A glutamate on a helix near the target's N terminus places a negative charge amid the largely nonpolar side chains of this binding site. The site runs from the N-terminal tail along that helix and includes a proline-bearing loop later in the chain. The target is a bacterial carboxymuconolactone decarboxylase-like domain-containing protein, and the binder is a 122-residue nanobody. All structures here are models, and every gain, loss or retention of binding is computed rather than measured.

Target sequence: MPDITSTERRAIGATIRKEVLGTSHTQRNADPHLFDAVFLEFTEDFCWGNIWSRPGLTRSTRSMLNLAMLASLGRWHEFEVHTRGAVNNGVTEEEIAEVLLQAGVYAGIPVAAEALRRAKAVVLELKAKANA

Starting nanobody: QVQLQESGGGLVQAGGSLRLSCAASGNTSNIYMSGWYRQAPGKEREFVASIMDSGSTFYADSVKGRFTISRDNAKNTVYLQMNSLKPEDTAVYYCAVRSTGPDSKYKIYYYWGQGTQVTVSS

Residues are numbered sequentially along each chain, not by an antibody convention. Each candidate is made from and compared with the baseline, the best design up to that point. Substitutions are always in the nanobody.

The first candidate carries S50D in CDR2, where the serine only grazes target E8 and I12. Predicted affinity is much lower. No reliable pose emerges, so the new contacts are unknown, but a carboxylate placed between an acidic side chain and a hydrophobic one would plausibly be both repelled and poorly solvated.

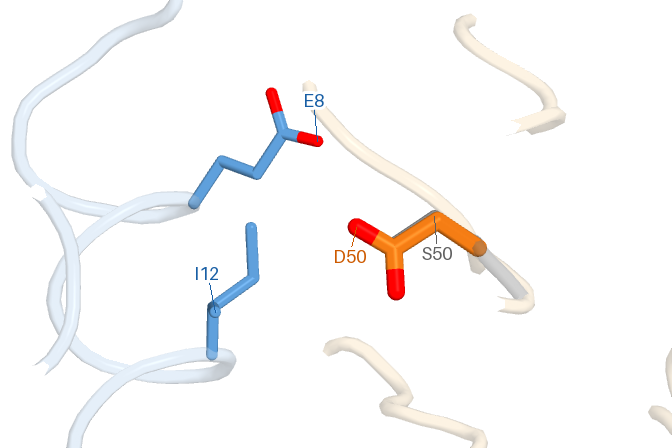
S50D is overlaid on the starting pose beside target E8 and I12, with the old side chain in gray, the new one in orange and target residues in blue. Dashes in these pictures mark polar contacts in a single prediction; only those that persist from model to model count as bonds in the text.

F58A removes a CDR2 ring that lies against A11, I12, T15 and I16 of the target helix. This candidate is a better predicted binder and becomes the baseline. The alanine still touches A11 and I12, while nanobody M52 now packs against I12 and I16 and the backbone of nanobody T57 hydrogen-bonds to target T15. The smaller side chain appears to let the rest of CDR2 settle against the helix.

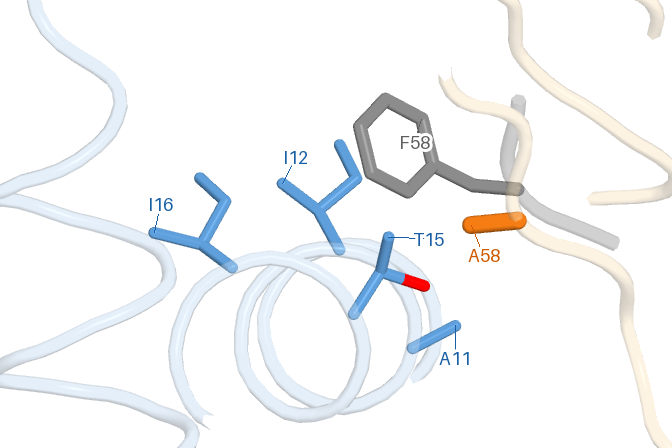
F58A is shown with target A11, I12, T15 and I16.

The next candidate combines M52T and T100Q. The CDR2 methionine covers target I12, T15 and I16, and the CDR3 threonine brushes target P55. Predicted affinity is lower. T52 reaches only I12, and nanobody M33 loses its own contact with that residue, although Q100 packs on P55 and nanobody S56 gains a hydrogen bond to target R59. Thinner hydrophobic cover on the helix is a likely cause, but the two substitutions are not separated.

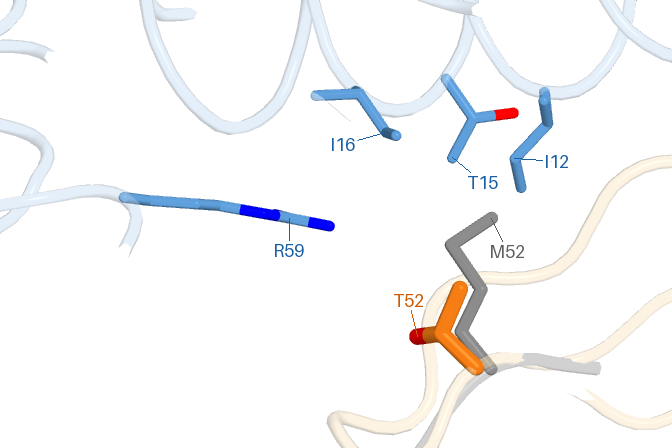
M52T is shown with target I12, T15, I16 and R59.

A58P is paired with Y106G in CDR3. The alanine contacts target A11 and I12, and the tyrosine's backbone hydrogen-bonds to target R54. The pair is predicted to destabilize the complex greatly. P58 adds contact with T15, yet the bond from nanobody T57 to T15 disappears, and G106 scarcely meets R54. New hydrogen bonds from CDR2 serines to target R59 do not compensate. Proline may distort CDR2 and glycine may loosen CDR3, and either could account for the loss.

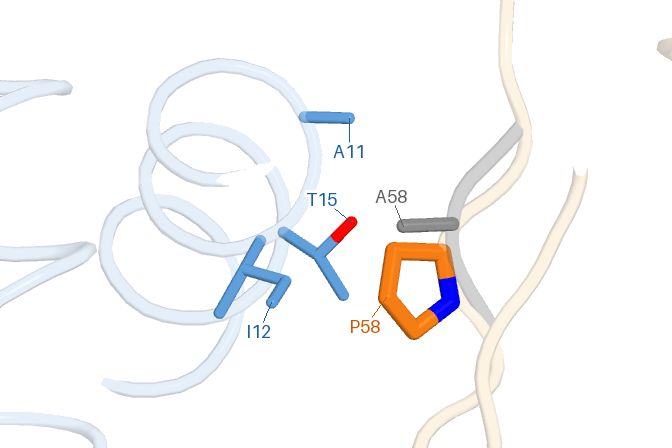
A58P is shown with target A11, I12 and T15.

T57I alters the CDR2 residue whose backbone bonds to target T15. Predicted affinity is essentially unchanged, and the baseline is kept. Isoleucine preserves the bond, as expected of an interaction made by the main chain. Elsewhere, nanobody S56 gains a hydrogen bond to target R59 and framework R45 leaves target M1, with no evident net effect.

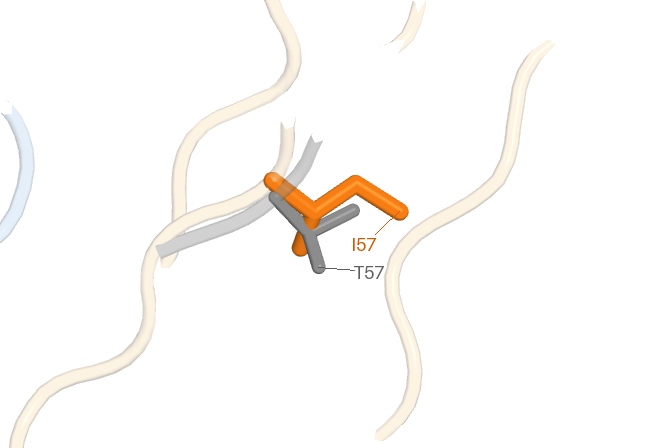
T57I is shown with no target residue near enough to be drawn.

Y32W and Y106F exchange two aromatic residues, the first in CDR1 resting on target P55 and the second bonded through its backbone to target R54. Together they are predicted to stabilize the complex, and both are carried forward in the new baseline. W32 stays on P55 and adds a hydrogen bond to the backbone of target S53, while F106 retains the bond to R54. An indole suits this loop, offering a broad face to the proline and an NH donor to the main chain. It is the likelier source of the gain, though neither substitution is tested alone.

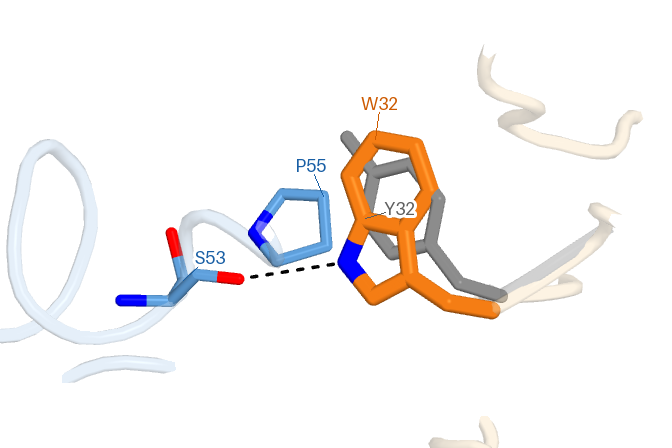
Y32W is shown with target S53 and P55.

A58F restores the original ring in place of the alanine that contacts target A11 and I12. The result is a much poorer predicted binder. F58 reaches T15 as well, and nanobody F47 and S50 gain contacts with target T7 and E8, respectively. However, nanobody M52 leaves I12 and I16, and the T57 backbone bond to T15 is lost. This mirrors F58A and supports the inference that bulk here keeps the neighboring residues off the helix.

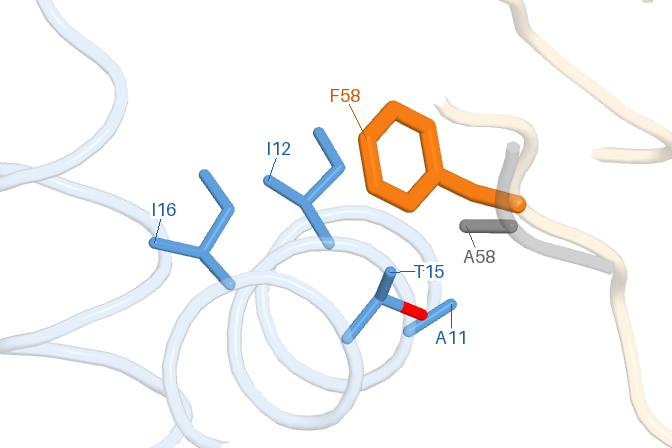
A58F is shown with target A11, I12, T15 and I16.

In the following candidate, S56R replaces a CDR2 serine hydrogen-bonded to target E19, and Y110A replaces a CDR3 tyrosine lying on target I4. Predicted affinity is far lower. R56 forms a salt bridge with E19 and packs against T15, whereas A110 touches P2 instead of I4. An exposed salt bridge may be worth less than the lost aromatic packing, and target R59 is a nearby like charge, but the cost cannot be assigned to either substitution.

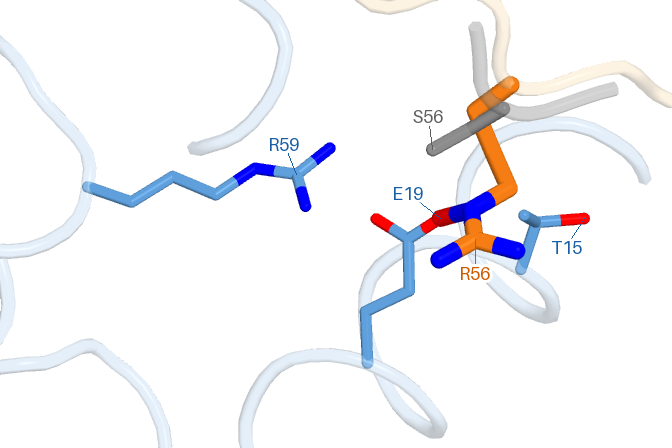
S56R is shown with target T15, E19 and R59.

K105W and I108L both lie in CDR3, where the lysine lightly touches target P55 and G56 and the isoleucine packs on P55. This combination is predicted to destabilize the complex. W105 finds no lasting contact. L108 remains on P55, but nanobody T100 loses that proline and F106 loses its backbone bond to target R54, suggesting that one or both changes shift CDR3.

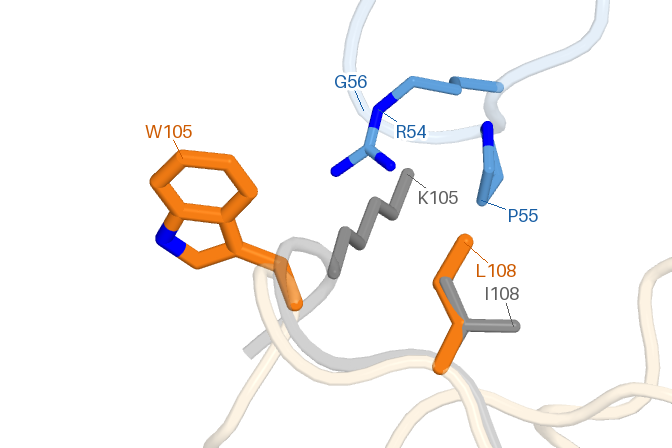
I108L and K105W are shown with target R54, P55 and G56.

R98P replaces the CDR3 arginine that packs against target I4 and forms a salt bridge with target E8. Predicted affinity falls sharply. The complex cannot be modelled with confidence, but proline can supply neither the charge nor the reach of arginine, and it may also disturb the base of the loop.

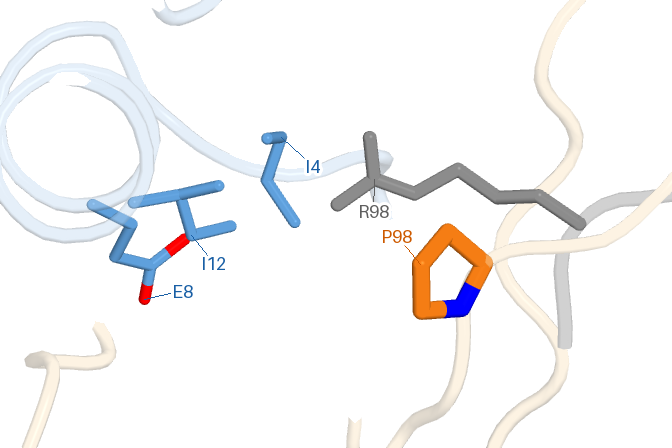
R98P is shown with target I4, E8 and I12.

M33L and S54D change a CDR1 methionine packed on target I12 and a CDR2 serine at the margin of target R59. The candidate is a poorer predicted binder. L33 makes only glancing contact with E8 and I12. D54 forms a salt bridge with R59 but also approaches the like charge of target E19. Nanobody Y110 picks up target D3, while R98 loses its salt bridge to E8. Looser packing, repulsion and the broken ion pair could each contribute.

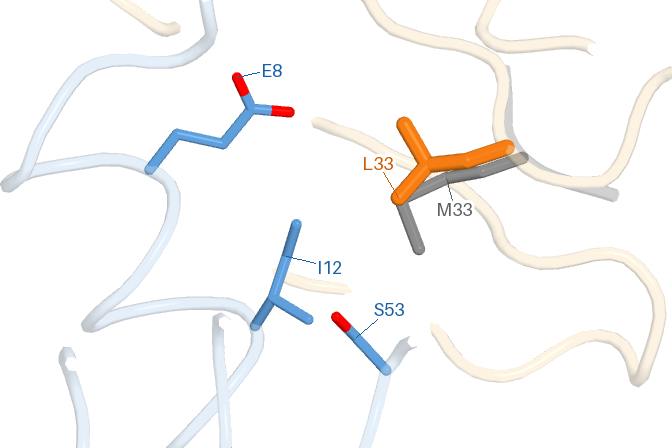
M33L is shown with target E8, I12 and S53.

Y59F, at a CDR2 position that skims target A11, accompanies R98N, at the arginine contacting target I4 and E8. Predicted affinity is much lower. F59 is as peripheral as the tyrosine was, while N98 has no persistent contact with the target. Nanobody K105 also replaces I108 against target P55. The short, neutral asparagine is the more probable cause, consistent with R98P.

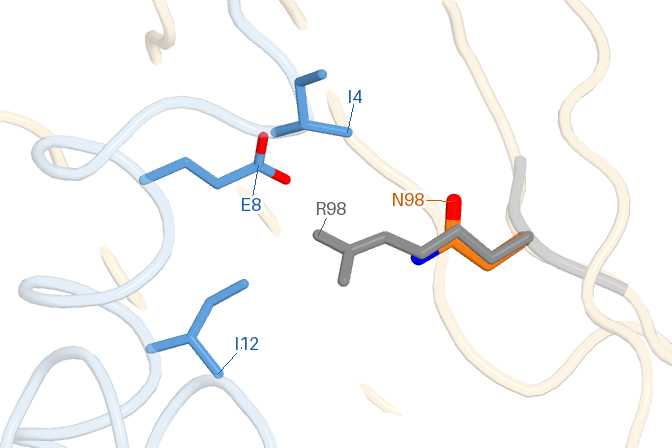
R98N is shown with target I4, E8 and I12.

D103W changes a CDR3 aspartate that has no stable contact with the target. The candidate is about as good a predicted binder as the baseline, which is retained. The tryptophan makes no stable contact either, so this position probably faces solvent.

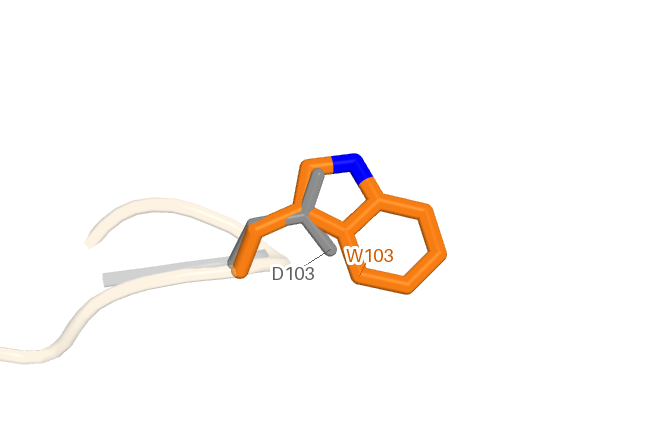
D103W is shown with no target residue within drawing range.

R98M and T100A alter two CDR3 residues, the arginine that engages target I4 and E8 and the threonine that now packs on target P55. They are predicted to destabilize the complex severely. M98 holds no steady contact, and A100 only grazes P55. The alanine may share the cost, but the large predicted loss with every replacement of R98 suggests that its charge matters and that a long nonpolar chain is insufficient.

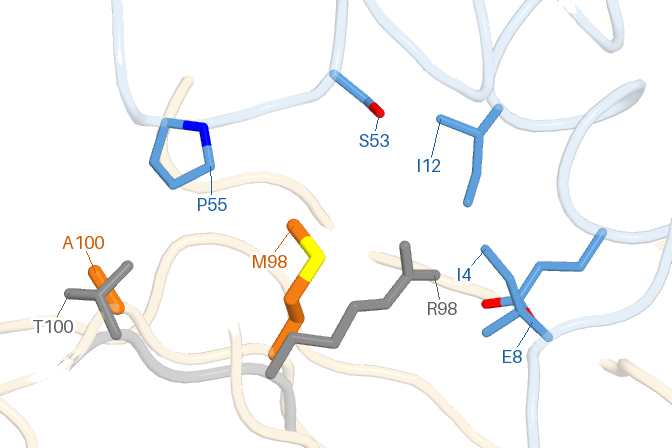
R98M and T100A are shown with target I4, E8, I12, S53 and P55.

S56T and A58P modify the CDR2 serine bonded to target E19 and the alanine against target A11 and I12. Predicted affinity is again far lower. T56 hydrogen-bonds to both E19 and R59 of the target and packs on T15, but P58 retains only I12. Nanobody M52 loses I12, I108 loses P55, and the T57 backbone bond to T15 is gone. That bond is absent whenever position 58 is proline or phenylalanine, which points to the proline without isolating it.

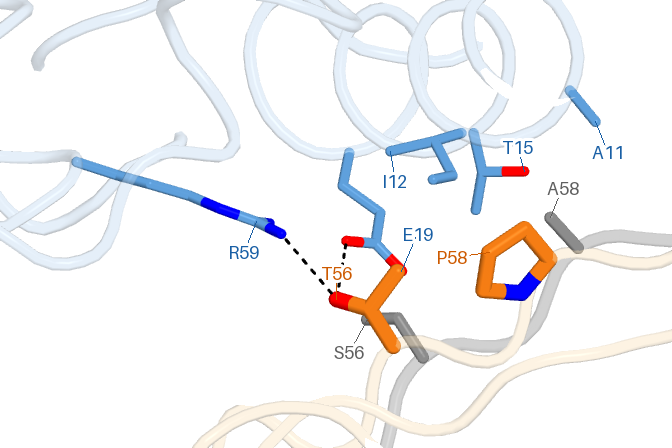
S56T and A58P are shown with target A11, I12, T15, E19 and R59.

The best design overall carries Y32W, F58A and Y106F. It is a much better predicted binder than the starting nanobody, although its modelled interface is only moderately confident.

Final nanobody: QVQLQESGGGLVQAGGSLRLSCAASGNTSNIWMSGWYRQAPGKEREFVASIMDSGSTAYADSVKGRFTISRDNAKNTVYLQMNSLKPEDTAVYYCAVRSTGPDSKFKIYYYWGQGTQVTVSS

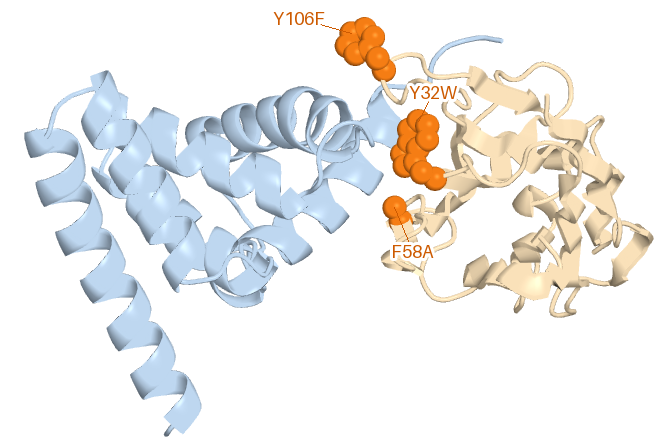
The whole final complex is shown with the target in pale blue, the nanobody in pale orange and the side chains that differ from the start as orange spheres.

The predictions favor a binder that meets target E8 with a long cationic side chain, R98, alongside a hydrogen bond from framework Y37. Along the target helix, they favor flexible methionines at nanobody positions 33 and 52 to cover I12 and I16, a small alanine at 58 that leaves room for the backbone bond from 57 to T15, and serine at 56 facing E19. At the target loop, the favored arrangement has W32 bonded to S53, with W32, T100 and I108 around P55 and the backbone of F106 bonded to R54. Nanobody F47 lies against target E8 and A11, while Y110 and W112 cover target I4 and M1.

The predictions disfavor an acid at nanobody position 50, phenylalanine or proline at 58, and loss of the arginine at 98. Positions 57 and 103 tolerate the hydrophobic replacements tried, without benefit. Added polar contacts with target E19 or R59 bring no predicted gain in any candidate that makes them, so they are not worth trading for the contacts around E8, I12 and P55.